# Designing a minibinder for biotin carboxyl carrier protein

A methionine sits in a loop right beside the biotin-bearing lysine of the target, the biotin carboxyl carrier protein of acetyl-CoA carboxylase from Pseudomonadota. The starting binder, 74 residues long, meets this methionine and the surrounding surface with one strand and three helices. All structures and binding outcomes here are computer predictions rather than measurements.

Target sequence: MSPLPGTFYRKPSPDSENFKNDGDSVEIDDVVGLAEVMKSFHEIKSTVSGGKIQFLIEDGDAIMPGQVIAEVE

Starting binder: RGRIILNMSDIINSMDDLDELREVFEEAVRIFREYVRAYAEGEDFDVTEEQIRAFAEFIIAMRRKIRRLRRRAQ

The two are predicted to dock like this:
């Protein structure tokens, strides 16, 4: 089965730490992950601030356009 | 309170090379066709109808940008 259009990563490289962990505070424009789409990598940045992030997907999970990555509360 | 959502328009907007965009578009269409084939053959497939629709919208958005870039090249 061919993969879905994108893959989510919590870290900038296999040897790095996660950009954010569950329960971390987040501000607007903080990088929270990477999206790999057709071998092209793009930073996923927070559009919200003033809360703690809870990821709804895991590192290496397939993602789709418009998918909710995380909630901030 | 809020949600962080994968914004595909930013990804598409970073691709300004018409040949690169066309290659990515063709690959995305090929993957979409493979999904339809696998579903029709009854293979295990854990993709929702909503995810399929979002994938189609991504393909449409890429085609729209390809058309726009071709017009600007005239």
């Amino acid at each position: 089965m061919s993969p879905l259009p994108g893959t989510f990563y919590r870290k900038p490289s296999p040897d790095s730490e996660n950009f954010k962990n569950d329960g971390d505070s987040v501000e607007i424009d903080d990088v929270v992950g990477l999206a790999e789409v057709m071998k092209s990598f793009h930073e996923i940045k927070s559009t919200v601030s003033g809360g703690k992030i809870q990821f709804l997907i895991e590192d290496g999970d397939a993602i789709m356009p418009g998918q909710v990555i995380a909630e901030v509360e | 309170r809020g949600r962080i959502i994968l914004n595909m328009s930013d990804i598409i907007n970073s691709m300004d090379d018409l040949d690169e965009l066309r290659e990515v578009f063709e690959e995305a269409v090929r993957i979409f066709r493979e999904y339809v084939r696998a579903y029709a053959e009854g293979e295990d497939f854990d993709v929702t109808e909503e995810q399929i629709r979002a994938f189609a919208e991504f393909i449409i958005a890429m085609r729209r940008k390809i058309r726009r870039l071709r017009r600007r090249a005239q």

Each step mutates the working design, meaning the best binder so far, and is judged against it.

1. Is Val24→Leu harmful or helpful? Helpful, according to the prediction. In the binder's second helix, valine touches the target's Met38, while the longer leucine reaches Val37 as well. Covering more of this hydrophobic patch probably explains the gain, and Leu24 joins the working design.

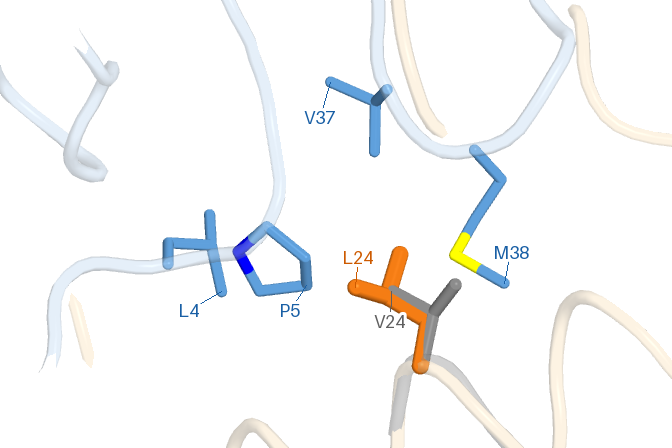
Val24→Leu is shown with the old side chain in gray, overlaid on the new pose, the new one in orange, and target Leu4, Pro5, Val37 and Met38 in blue. Only one of the repeated predictions is pictured each time, with dashes for its possible hydrogen bonds; only those that persist from model to model count as bonds in the text.

2. What do Arg1→Ser, Gly2→Gln and Leu6→Ala mean for target engagement? Much stronger engagement is predicted. Ser1 rests against the target's Glu73, which arginine only grazes. In the binder's strand, Gln2 keeps the backbone hydrogen bond to target Val72 and adds a side chain that meets Val48. Ala6 gives up leucine's contacts with target Ile44 and Ile63, but its backbone bonds to Gly66 as well as Gln67. The strand may now sit more snugly, though no single mutation can take the credit. All three are kept.

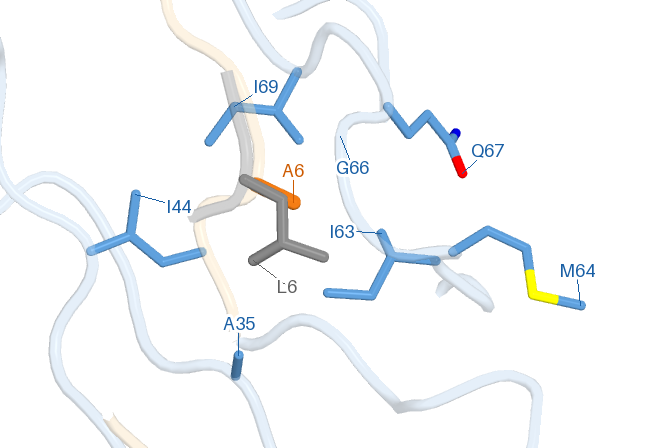
Leu6→Ala is shown with target Ile44, Ile63, Gly66 and Gln67.

3. Is the variant with Asp10→Pro, Glu20→Asp and Arg63→Gln better, worse or tied? Better, as modelled. The contacts do not show why: position 10 still touches target His42, position 20 still touches target Met38, and position 63 has no lasting partner. Proline may steady the beginning of the first helix. All three mutations carry forward.

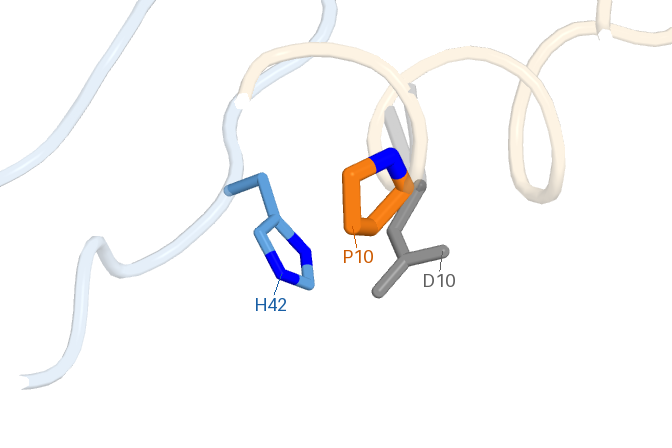
Asp10→Pro is shown beside target His42.

4. Do Met8→Leu, Glu27→Met and Ala54→Gly make the binder less effective? Yes, predicted binding weakens. In the first helix, Met8 spans target Ile63, Met64 and Pro65, whereas the branched leucine reaches only Pro65. Met27 trades glutamate's hydrogen bond to target Ser2 and contact with Pro3 for contact with Leu4, and position 54 stays at the fringe. Either loss could matter, and the mutations are dropped.

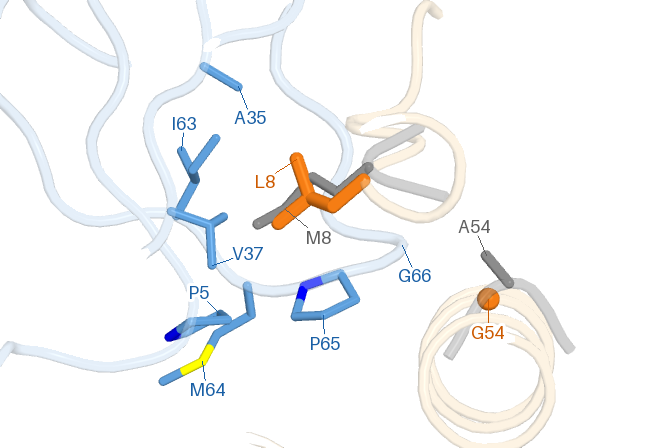
Met8→Leu and Ala54→Gly are shown with target Ile63, Met64, Pro65 and Gly66.

5. What is the expected outcome of Pro10→Ser? Probably diminished binding. Both residues touch target His42, although the binder's Glu23 loses contact with target Pro3. Serine lacks the ring that restrains proline's backbone, so the cost may lie in flexibility. Pro10 stays.

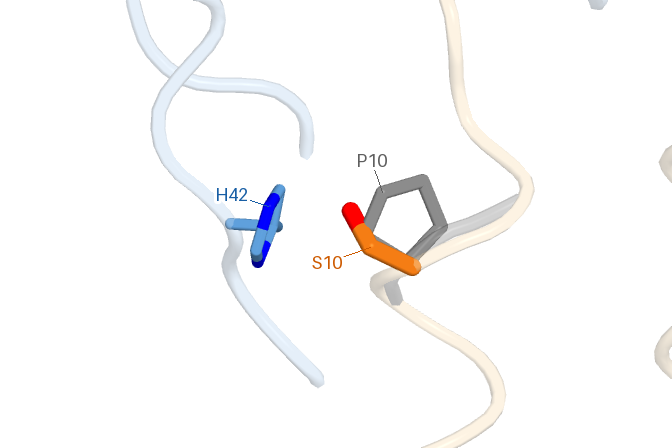
Pro10→Ser is shown next to target His42.

6. Do Arg3→Pro, Met8→Leu and Ala28→His improve binding? No, they make predicted binding far worse. Position 3 keeps its contact with target Val68, and His28 presses on target Leu4 and Pro65, where alanine only brushes Leu4. Leu8 again loses target Ile63 and Met64, while the binder's Ile11 loses target Glu36 and Phe41. The first helix may be less well seated, and the working design stands.

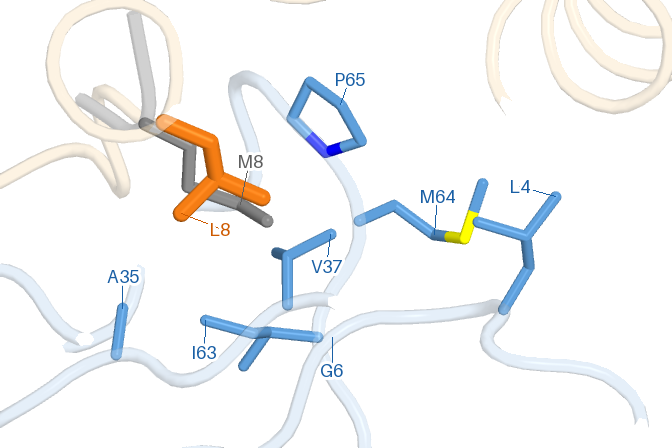
Met8→Leu is shown among target Val37, Ile63, Met64 and Pro65.

7. Are Pro10→Asp, Glu23→Tyr and Tyr35→Arg harmful or helpful? Very harmful, the prediction says. Tyr23 keeps the contact with target Pro3 and adds a hydrogen bond to the backbone of Met1. Asp10 still meets target His42, and position 35 still only skims target Met64. Removing proline may contribute, as may the lost hydrogen bond from binder Gln51 to the backbone of target Pro65. None of the mutations is kept.

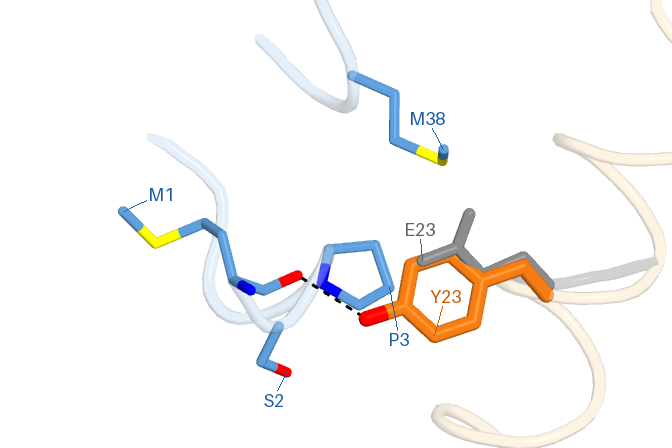
Glu23→Tyr is shown with target Met1, Ser2, Pro3 and Met38.

8. How do Gln2→His, Arg3→Leu and Phe58→Val affect target engagement? Much weaker engagement is expected. His2 adds a hydrogen bond to target Thr47, Leu3 adds contact with target Glu71, and Val58 still touches target Pro65. However, valine offers that proline less surface than an aromatic ring does, and binder Ile11 again loses target Glu36 and Phe41. These costs may outweigh the gains, and the variant is set aside.

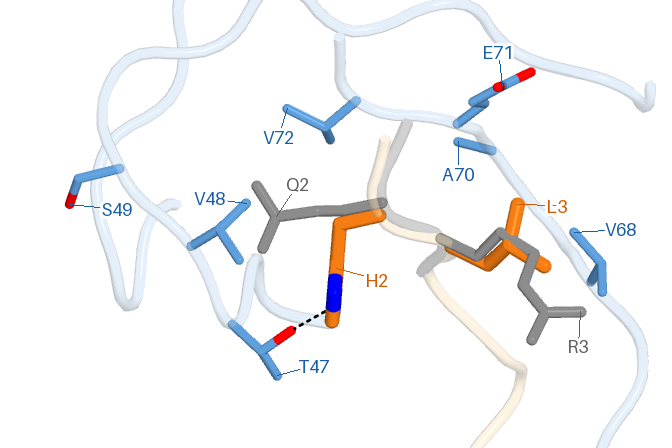
Gln2→His and Arg3→Leu are shown with target Thr47, Val48, Val68 and Glu71.

9. Does the variant with Leu24→Asn, Glu27→Met and Phe55→Trp rate as better, worse or tied? Far worse, by computation. Leu24 lies against target Pro3, Leu4 and Val37, while the polar asparagine meets only Met38. Met27 forfeits the hydrogen bond to target Ser2, and Trp55 adds contact with target Met64. Uncovering the hydrophobic patch is a plausible cause, and the working design is unchanged.

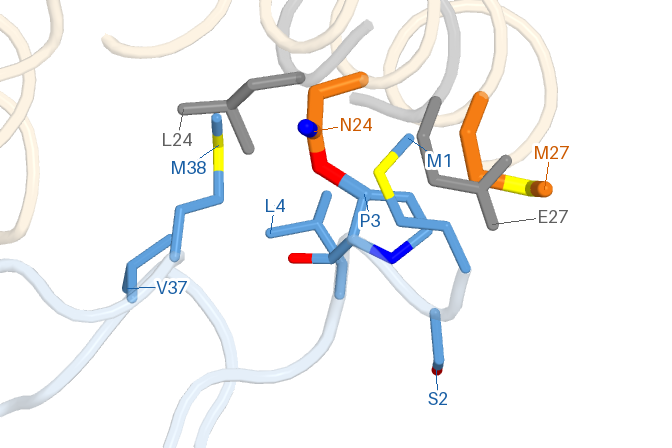
Leu24→Asn and Glu27→Met are shown with target Ser2, Pro3, Leu4, Val37 and Met38.

10. Do Ile11→His, Ala54→Ser and Phe55→Met render the binder less effective? Yes, it is predicted to bind less well. His11 forms hydrogen bonds to the target backbone at Ala35 and Ser40 but loses isoleucine's contacts with Glu36 and Phe41. Ser54 settles against target Gly66, and Met55 reaches target Met64 as well as Pro65. Burying a polar histidine may cost more than its bonds repay. All three are discarded.

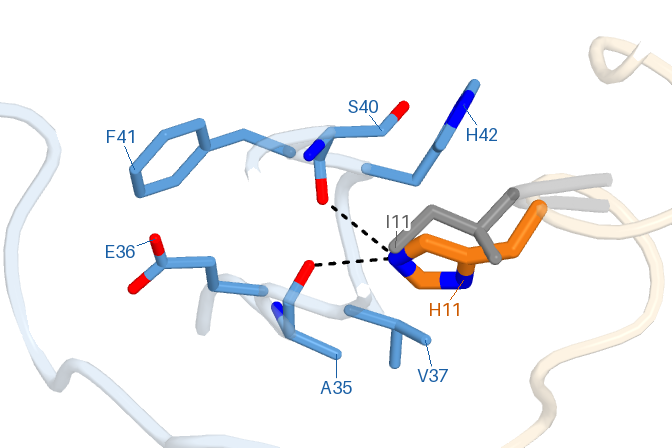
Ile11→His is shown with target Ala35, Glu36, Val37, Ser40, Phe41 and His42.

11. What outcome is expected from Ile5→Gln, Leu24→Ala and Phe55→Met? Sharply diminished binding is predicted. Gln5 keeps isoleucine's contacts and adds a hydrogen bond to the backbone of target Gly66. But Ala24 is too short to reach target Leu4 and Val37, Met55 only grazes target Pro65, and binder Gln51 loses its hold on that loop. Reduced hydrophobic packing probably contributes, and nothing carries forward.

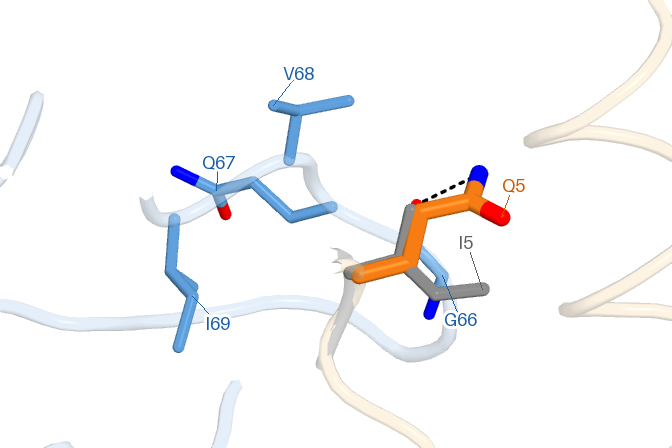
Ile5→Gln is shown with target Gly66, Gln67, Val68 and Ile69.

12. Does Arg3→Pro alone improve binding? No, it is predicted to be roughly neutral. Either side chain rests on target Val68, and the strand's backbone bonds to the target come from positions 2, 4 and 6, which may be why proline is tolerated. The loss in step 6 therefore probably involves Met8→Leu, Ala28→His or both. Arg3 stays.

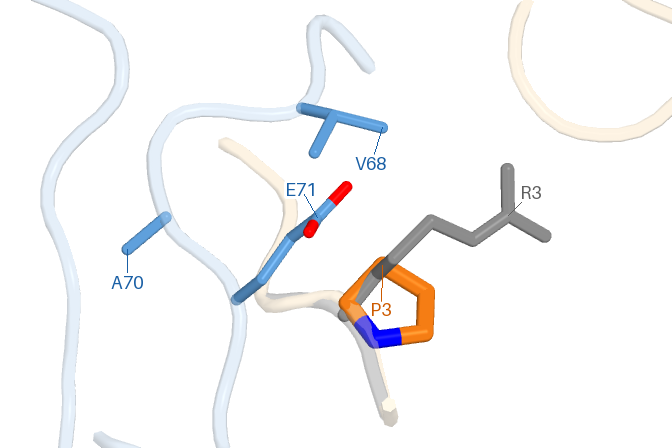
Arg3→Pro is shown with target Val68, Ala70 and Glu71.

13. Is Pro10→Ile harmful or helpful? Harmful, as modelled. Isoleucine touches target His42, just as proline, serine and aspartate do. Since both polar and hydrophobic replacements fall short, proline's advantage likely lies in shaping the backbone, and it is retained.

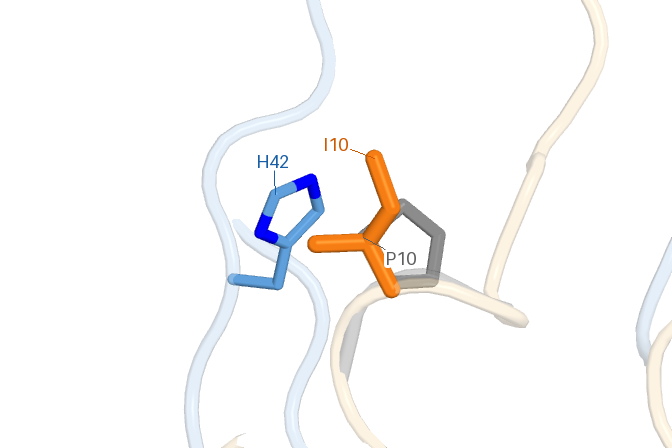
Pro10→Ile is shown against target His42.

14. What follows from Ile4→Val for target engagement? Essentially no change is predicted. Valine loses contact with target Val32, Ser46, Val48 and Val72, but lies against Ile69 and Ala70 and keeps the backbone bonds to both. Strand pairing seems to matter more here than isoleucine's extra reach. The working design keeps Ile4.

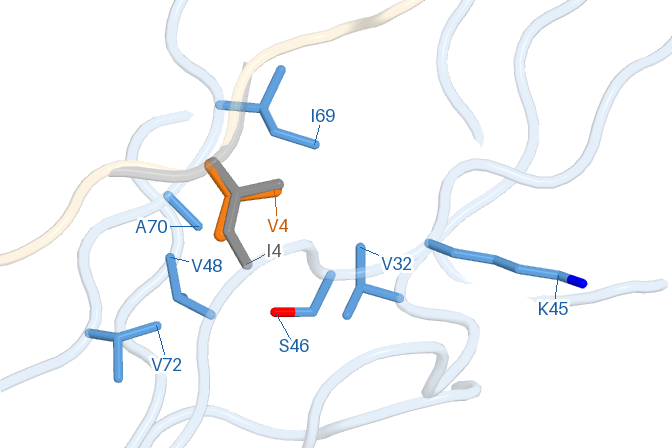
Ile4→Val is shown with target Val32, Ser46, Val48, Ile69, Ala70 and Val72.

15. Is the variant with Ile4→Trp, Asp20→Phe and Leu24→Met better, worse or tied? Far worse, in the prediction. Trp4 keeps the backbone bonds and reaches target Ile44, Lys45 and Thr47, but leaves Val48 and Val72. Phe20 still touches target Met38, while Met24 loses target Leu4 and Val37. Excess bulk on the strand or poorer packing by the second helix could be responsible, and the mutations are dropped.

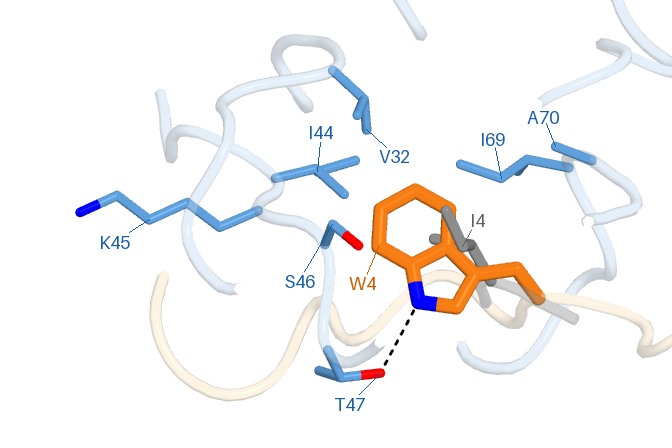
Ile4→Trp is shown with target Val32, Ile44, Lys45, Thr47 and Ile69.

16. Does Glu23→Arg make the binder less effective? No, it is predicted to be about equally effective. Arginine exchanges contact with target Pro3 for a hydrogen bond to the backbone of Met1. Charge appears to matter little at this spot on the second helix, and Glu23 remains.

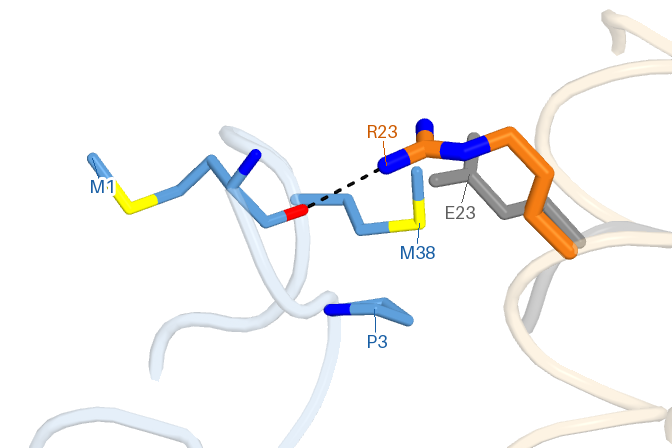
Glu23→Arg is shown with target Met1, Pro3 and Met38.

The best design overall comes from step 3 and is predicted to bind far better than the start, with a confidently modelled interface. It carries Arg1→Ser, Gly2→Gln, Leu6→Ala, Asp10→Pro, Glu20→Asp, Val24→Leu and Arg63→Gln.

Final binder: SQRIIANMSPIINSMDDLDDLRELFEEAVRIFREYVRAYAEGEDFDVTEEQIRAFAEFIIAMQRKIRRLRRRAQ

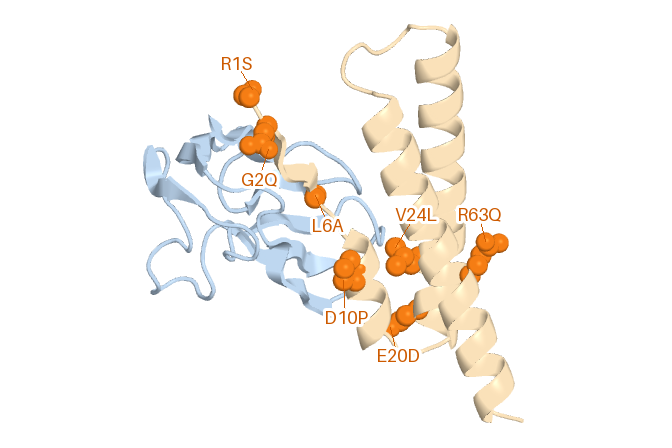
The final complex is shown with the target in pale blue, the binder in pale orange, and side chains that differ from the start as orange spheres.

The predictions favor a binder strand whose positions 2, 4 and 6 pair with the target backbone between Gly66 and Val72. Isoleucine or valine suits position 4, while Ser1, Gln2 and Ala6 are supported as a group. In the helices, the clearest preferences are proline at position 10 and leucine at 24, the latter covering target Pro3, Leu4 and Val37. Evidence from combined mutations also favors hydrophobic Met8 and Ile11, aromatic Phe55 and Phe58 against target Pro65, and hydrogen bonds from the binder's Glu27 and Gln51.

Binder positions 3 and 23 tolerate some change. The predictions argue against replacing Pro10 and, less directly, against leucine at 8, a bulky ring at 4, a polar residue at 11, or a small or polar one at 24. Extra hydrogen bonds do not appear to compensate for lost hydrophobic packing on this target.